# A minibinder against a BlaI/MecI/CopY family regulator

Our starting design was an 82-residue helical minibinder that lay against its target, a BlaI/MecI/CopY family transcriptional regulator, mainly through its third helix. Every structure and outcome here reflects a computed view of the interface, with nothing measured in a lab.

The target: MKPTDAELEILHVLWASGPSTVRQVHEHLSQSRDIGYTTALKLMQIMYEKGLLSREEEPDRRPNRSHTYSAAVSEEDTQRGLVNRFVETAFRGSASKLVMQVLGQHKTSREELDEIKKLLNDLNRD

The starting binder: SVEEATEDVLAEYALKLARLLRALRRGEREPDDVSREVEEVVEEHARRGRAAGETEEAISAFNSLALHALKSAKEEVRRARQ

Here is the predicted structure of the unmutated complex.
Amino acid sequence: MKPTDAELEILHVLWASGPSTVRQVHEHLSQSRDIGYTTALKLMQIMYEKGLLSREEEPDRRPNRSHTYSAAVSEEDTQRGLVNRFVETAFRGSASKLVMQVLGQHKTSREELDEIKKLLNDLNRD
Amino acid sequence: SVEEATEDVLAEYALKLARLLRALRRGEREPDDVSREVEEVVEEHARRGRAAGETEEAISAFNSLALHALKSAKEEVRRARQ
């Protein structure tokens, strides 16, 4: 399953904040963009139906009907999928594992950058 | 060939993105400044990539990867400062 950019934003909120209601996610998203509550609600329901989110059944039978959502995909698996999609579409499946490591690592050495540059140059050989 | 031209553009902007994310993770750049520059990288890649013959699917894939990598790096920096 390949999340859209809007779906990735919601996933990042849930990975950072943990299980959250639509209201809590909407409050976080509203700090950086103008998004309506109903839009966030519909998007998160679609993501649940697509398997990107899980939803805990509320034991509270009160009318408020708030659900707590969690990311159903891990951040690491999502990154792997995004890198694979990039490799497949951009480099025809021939990109190096170093691109995947650099973009996924929080630290990158000069030696790693030089190796990636060399590998990318090999894709451009005359 | 179209394939060689698009791969050159993709490689150029993938490296620009990687350099920005590394600078952010090392604390050499501020998160808001890096965010702005990543947006510029995404926009410039889209322009030059289309001109070189990249598909919209490839452009979308680069954009999604950049978004995810930026948000992950910013969260790592935020937690390290707490």
């Amino acid at each position: 399953m390949k999340p859209t950019d809007a779906e990735l934003e919601i996933l990042h909120v849930l990975w950072a904040s943990g299980p959250s209601t639509v209201r809590q996610v909407h409050e976080h998203l509203s700090q950086s963009r103008d998004i309506g509550y109903t839009t966030a609600l519909k998007l998160m329901q679609i993501m649940y139906e697509k398997g990107l989110l899980s939803r805990e059944e509320e034991p509270d039978r009160r009318p408020n009907r708030s659900h707590t959502y969690s990311a159903a995909v891990s951040e690491e698996d999502t990154q792997r999928g995004l890198v694979n999609r990039f490799v497949e579409t951009a480099f025809r499946g021939s990109a190096s594992k170093l691109v995947m490591q650099v973009l996924g690592q929080h630290k990158t050495s000069r030696e790693e950058l030089d190796e990636i540059k060399k590998l990318l140059n090999d894709l451009n050989r005359d | 060939s179209v394939e060689e031209a698009t791969e050159d553009v993709l490689a150029e902007y993938a490296l620009k993105l990687a350099r920005l994310l590394r600078a952010l993770r090392r604390g050499e750049r501020e998160p808001d400044d890096v965010s702005r520059e990543v947006e510029e990288v995404v926009e410039e890649h889209a322009r030059r990539g289309r001109a070189a013959g990249e598909t919209e699917e490839a452009i979308s894939a680069f954009n999604s990867l950049a978004l995810h990598a930026l948000k992950s790096a910013k969260e790592e920096v935020r937690r390290a400062r707490q």

Along binder helix 3, Phe62 and Leu65 covered a hydrophobic patch made of target Leu82, Val83 and Phe86. Binder Ser60 and Ser64 hydrogen-bonded to target Arg85, and binder His68 lay beside target His12. From helix 1, Leu10 reached target Phe86, Ala90 and Phe91, while Glu3 paired with target Arg92.

## Step 1: R25H+H68A

Bearing R25H+H68A, the binder was predicted to bind less strongly than the start. Binder Arg25 had no lasting contact, whereas His68 had hydrogen-bonded to target His12 and nestled against Trp15, Gln79 and Leu82. Losing that ring seemed the likelier cause, but the mutations came together and the variant could not be placed reliably. We kept the start.

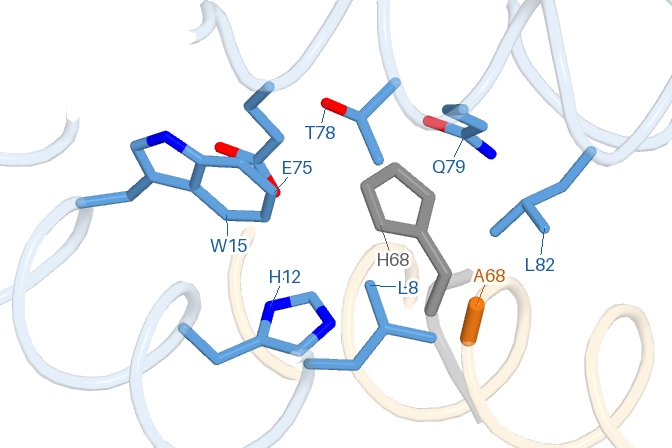
H68A, with the old side chain gray, the new one orange, and target residues including His12, Trp15 and Leu82 blue. Each close-up shows one of several predicted models, with close polar atoms joined by dashes; some don't hold up in repeat predictions, and the text doesn't count them.

## Step 2: A14F

Under A14F, predicted binding was far better. Ala14, on binder helix 1, had only grazed target Phe86. Phenylalanine packed against it and reached target Ile116, Leu119 and Leu120, apparently filling a hydrophobic hollow. Binder Glu7, Ala11 and Ala18 gained contacts too, and this became the best design so far.

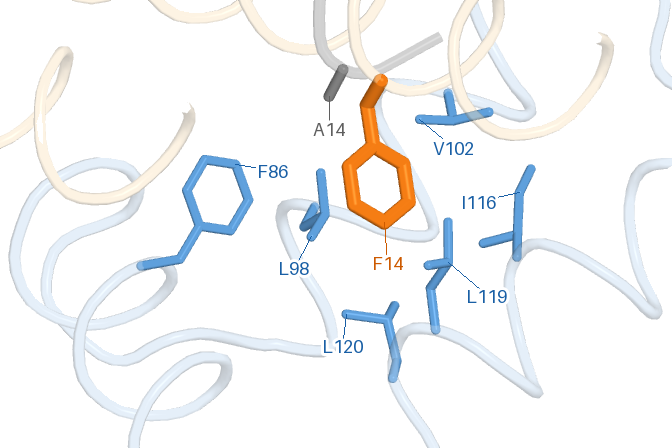
A14F among target Phe86, Ile116, Leu119 and Leu120.

## Step 3: F14W

Once F14W was introduced, the design became a far weaker binder in the prediction. Tryptophan still met target Phe86, Leu119 and Leu120 but traded Ile116 for Leu98, and binder Ala18 left target Glu115. Perhaps the larger ring fitted only by displacing the helix. Phe14 stayed.

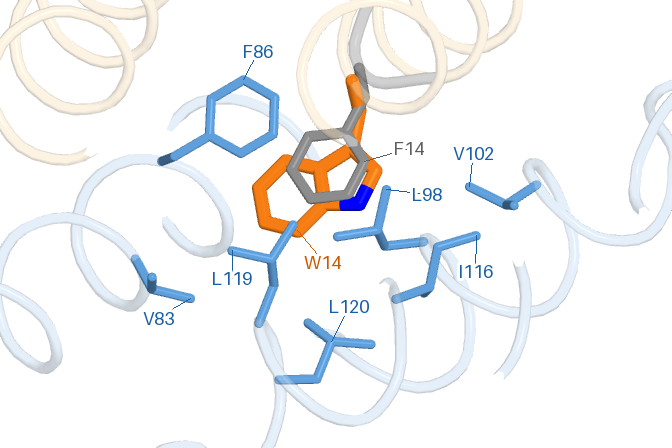
F14W with target Phe86, Leu98, Ile116 and Leu119.

## Step 4: R19H

With R19H, the binder was expected to bind with about the same strength. Arg19, on binder helix 1, had formed a salt bridge with target Glu112, which histidine scarcely reached. New packing between binder Leu15 and target Val102 may have offset the loss. We kept Arg19.

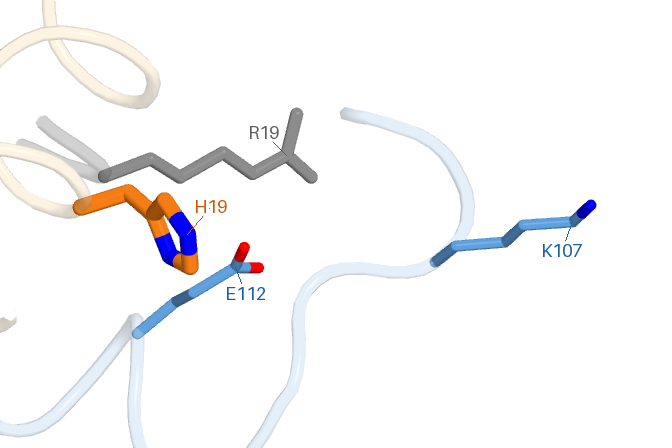
R19H beside target Lys107 and Glu112.

## Step 5: F62M

Under F62M, modelled binding was far worse. Both side chains rested on target Phe86, so the contacts alone did not explain the drop. A rigid aromatic ring plausibly suited that phenylalanine better than a flexible methionine did. Phe62 stayed.

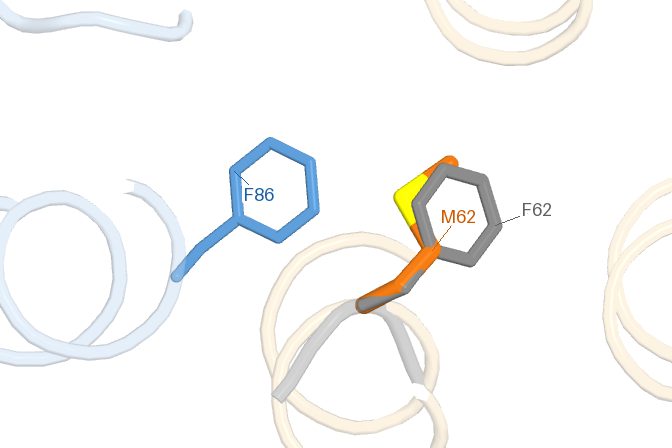
F62M next to target Phe86.

## Step 6: E3R+E75P

Once E3R+E75P went in, the predicted grip weakened. At binder position 3, a positive charge replaced a negative one beside target Arg92. Binder Glu75 had touched target Ala16, and proline lost that contact while placing a poor helix former in helix 3. Either mutation could have been responsible, and neither was kept.

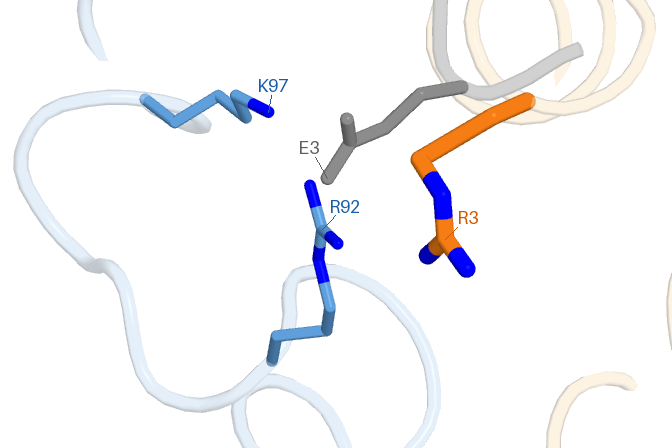
E3R near target Arg92 and Lys97.

## Step 7: L21Q+K71E

Bearing L21Q+K71E, the binder had essentially unchanged computed affinity. Binder position 21 lost its contact with target Glu115, as did binder Ala18. On helix 3, Glu71 leaned on target His12 just as lysine had, which suggested some tolerance for either charge. The pair was set aside.

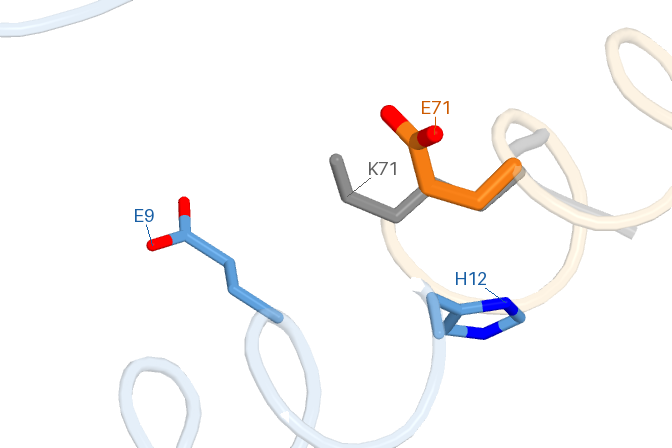
K71E with target Glu9 and His12.

## Step 8: E57D

Under E57D, predicted binding was about the same. The shorter acid on binder helix 3 preserved both the charge and the contact with target Thr89, so the extra length seemed to matter little. Glu57 remained.

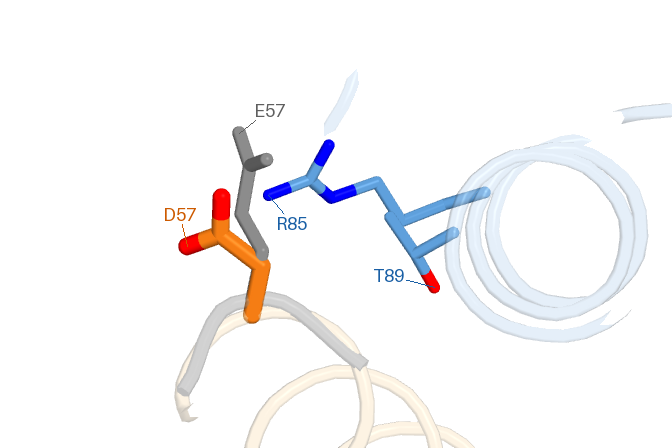
E57D beside target Arg85 and Thr89.

## Step 9: E57L+L65I

Once E57L+L65I was introduced, the design was predicted to be a far weaker binder. Binder Glu57 had lain against target Thr89, and binder Leu65 against target Phe86, but the variant's position was too uncertain to read new contacts. Isoleucine branches close to the backbone and may have fitted poorly, though its effect was not isolated. Both mutations were dropped.

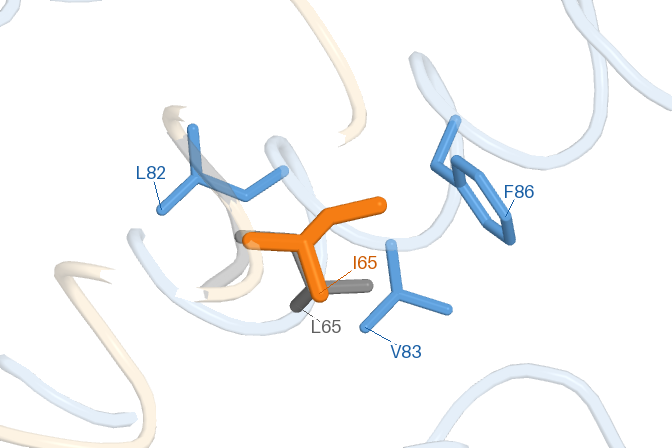
L65I, with the variant laid onto the earlier design's pose, near target Leu82, Val83 and Phe86.

## Step 10: E12Q

Carrying E12Q, the binder was expected to hold about as firmly as before. Binder Glu12 had no regular partner, and glutamine only brushed target Gln105, as we might expect at an interface's edge. Binder Arg79 gained a hydrogen bond to the backbone of target Trp15, while binder Asp8 lost its bond to target Gln101. We kept Glu12.

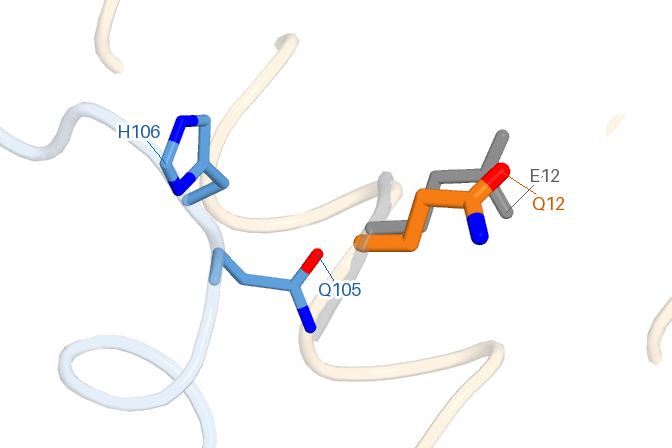
E12Q near target Gln105 and His106.

## Step 11: D8P+A18W

Under D8P+A18W, computed binding was far better. Binder Ala18 had touched only target Glu115, whereas tryptophan spread across Glu112, Glu115 and Ile116. Binder Pro8 exchanged aspartate's hydrogen bond to target Gln101 for packing, and its backbone hydrogen-bonded to target Gln105. Binder Arg22 also gained a salt bridge with target Glu111, although some other helix 1 contacts lapsed.

The broad indole ring offered an appealing explanation, but neither mutation was tried alone. Both joined Phe14 in the best design so far.

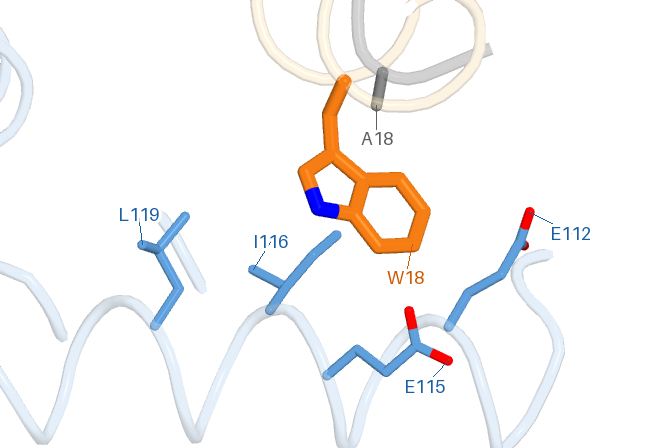
A18W with target Glu112, Glu115, Ile116 and Leu119.

## Step 12: R19D

Once R19D was in place, predicted binding became far weaker. Binder Arg19 had paired with target Glu112 and hydrogen-bonded to the backbone of target Lys107. Aspartate gave up both and set a negative charge beside Glu112. Since histidine had been tolerated here in an earlier design, repulsion probably mattered more than the missing salt bridge. Binder His68 also lost contacts. Arg19 stayed.

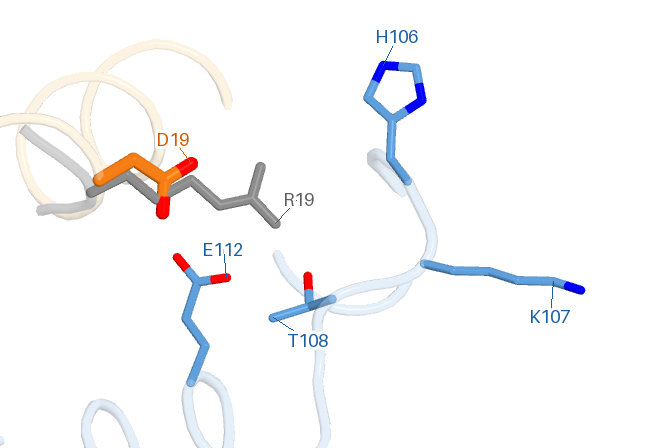
R19D beside target Lys107, Thr108 and Glu112.

## Step 13: P8Q+A61D

Bearing P8Q+A61D, the binder was modelled as binding less strongly. Binder Gln8 only skimmed target Gln101 and Gln105, which Pro8 had engaged. Binder Ala61 had rested on target Arg85; aspartate added salt bridges to target Lys2 and Arg85 and a hydrogen bond to Thr89. Meanwhile, binder Ser60 and Ser64 lost their bonds to that arginine. Charged groups pay to shed water, so the new pairs may not have covered the losses. Neither mutation was kept.

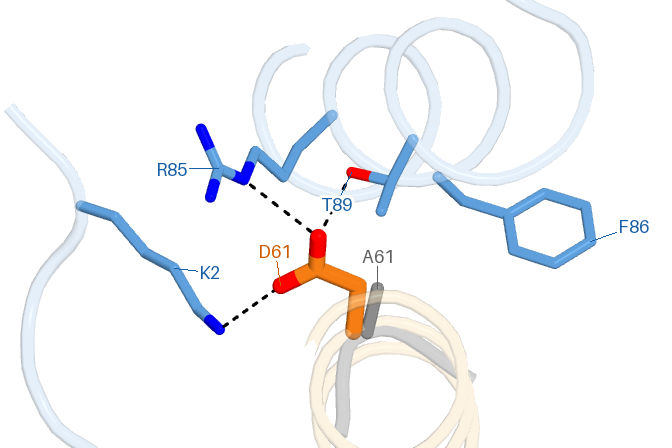
A61D among target Lys2, Arg85 and Thr89.

## Step 14: L15S+L65I

Under L15S+L65I, predicted binding was far worse. Binder Leu15 had lightly touched target Val102, Gln105, Thr108 and Ile116, while serine just grazed Glu112. Binder Trp18 shifted from target Glu112 and Glu115 toward Leu119. Binder Ile65 retained leucine's partners, target Leu82, Val83 and Phe86. Both variants containing L65I had now fared badly, which cast suspicion on it without isolating it. We kept both leucines.

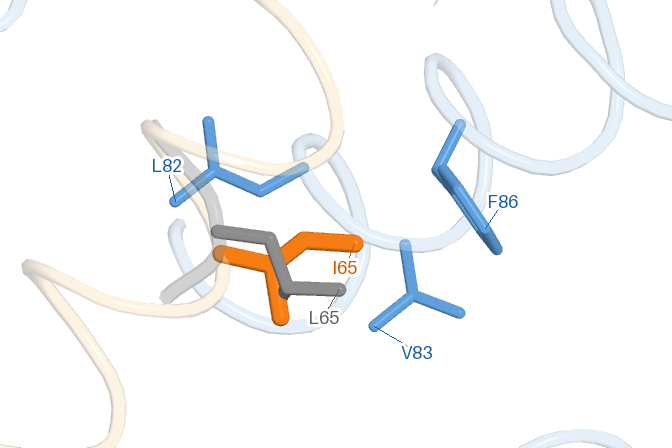
L65I against target Leu82, Val83 and Phe86.

## Step 15: L10A+K71L

Once L10A+K71L was introduced, the design became a tighter binder in the prediction. Binder Ala10 kept target Phe86 and Phe91 but released Ala90, and binder Ala11 now reached Phe91, perhaps because the helix could settle closer. Binder Leu71 replaced lysine's salt bridge to target Glu9 with packing and stayed against target His12. We could not divide the credit, and both mutations were carried forward.

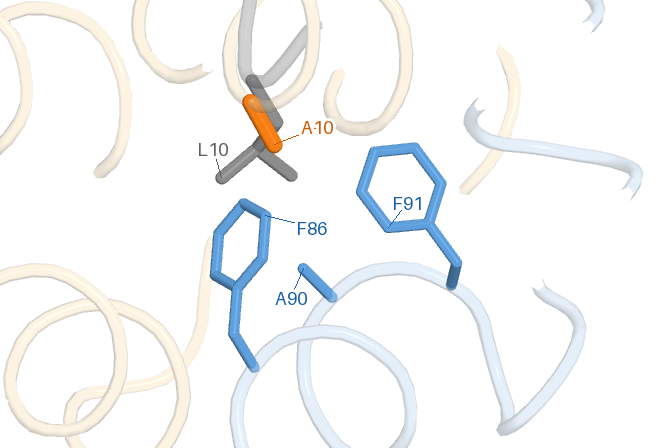
L10A with target Phe86, Ala90 and Phe91.

## Step 16: E57Q+A61L

With E57Q+A61L, expected binding strength was about level with the best design so far. Binder position 57 remained in marginal contact with target Thr89. Binder Ala61 had packed against target Arg85 and Phe86; leucine kept Arg85 and exchanged Phe86 for Lys2 and Thr89. Binder Ser60 lost its hydrogen bond to target Arg85, so gains and losses may have cancelled. The pair was not kept.

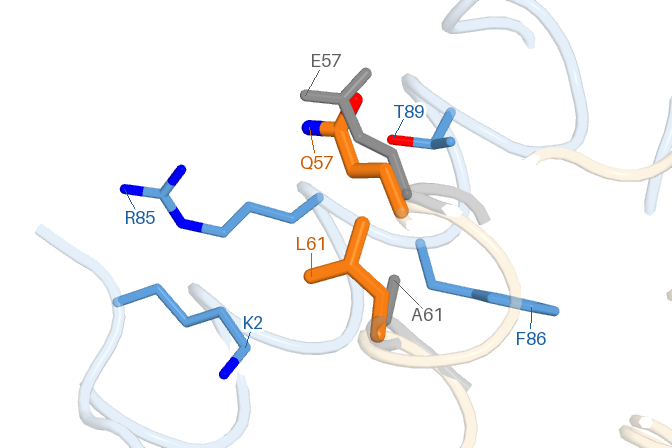
E57Q+A61L near target Lys2, Arg85, Phe86 and Thr89.

## The overall best: D8P+L10A+A14F+A18W+K71L

The design from step 15 ranked highest, with a confidently modelled interface and far better predicted binding than the start.

Its sequence: SVEEATEPVAAEYFLKLWRLLRALRRGEREPDDVSREVEEVVEEHARRGRAAGETEEAISAFNSLALHALLSAKEEVRRARQ

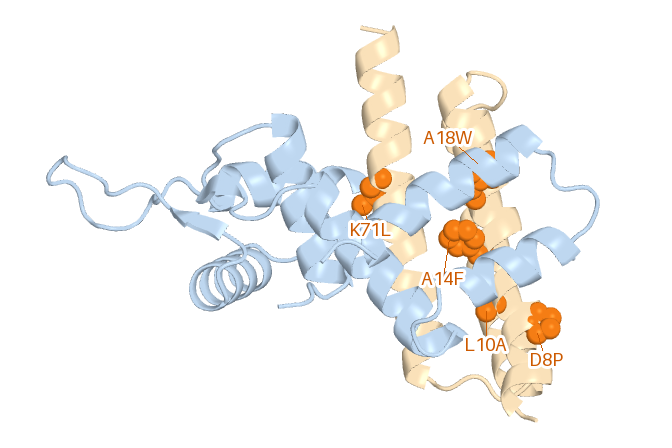
The whole final complex, with the target pale blue, the binder pale orange and side chains that differ from the start as orange spheres.

## What this target wants from a binder

So what did the predictions favor? On binder helix 1, they favored phenylalanine at 14, facing the hydrophobic surface around target Phe86, where alanine seemed too small and tryptophan too large. They favored Trp18, across target Glu112, Glu115 and Ile116, together with binder Pro8, and a small Ala10 together with Leu71 on helix 3. Binder Arg19 and Arg22 complemented the target's acidic Glu111, Glu112 and Glu115, although histidine was tolerated at 19.

On binder helix 3, they favored an aromatic Phe62 against target Phe86. Paired mutations gave less direct support for Leu65 on the same patch, for His68 beside target His12 and Trp15, and for Leu15 back on helix 1. Binder positions 12, 21 and 57 accepted the polar replacements tried.

The clearest things to avoid in the binder were an acid at 19, methionine at 62 and a poorly sized side chain at 14. Isoleucine at 65, arginine at 3 and proline at 75 remained suspects from paired mutations. Added salt bridges did not guarantee a gain: overall, the predictions favored well-fitted hydrophobic side chains on both helices, with compatible charges around them.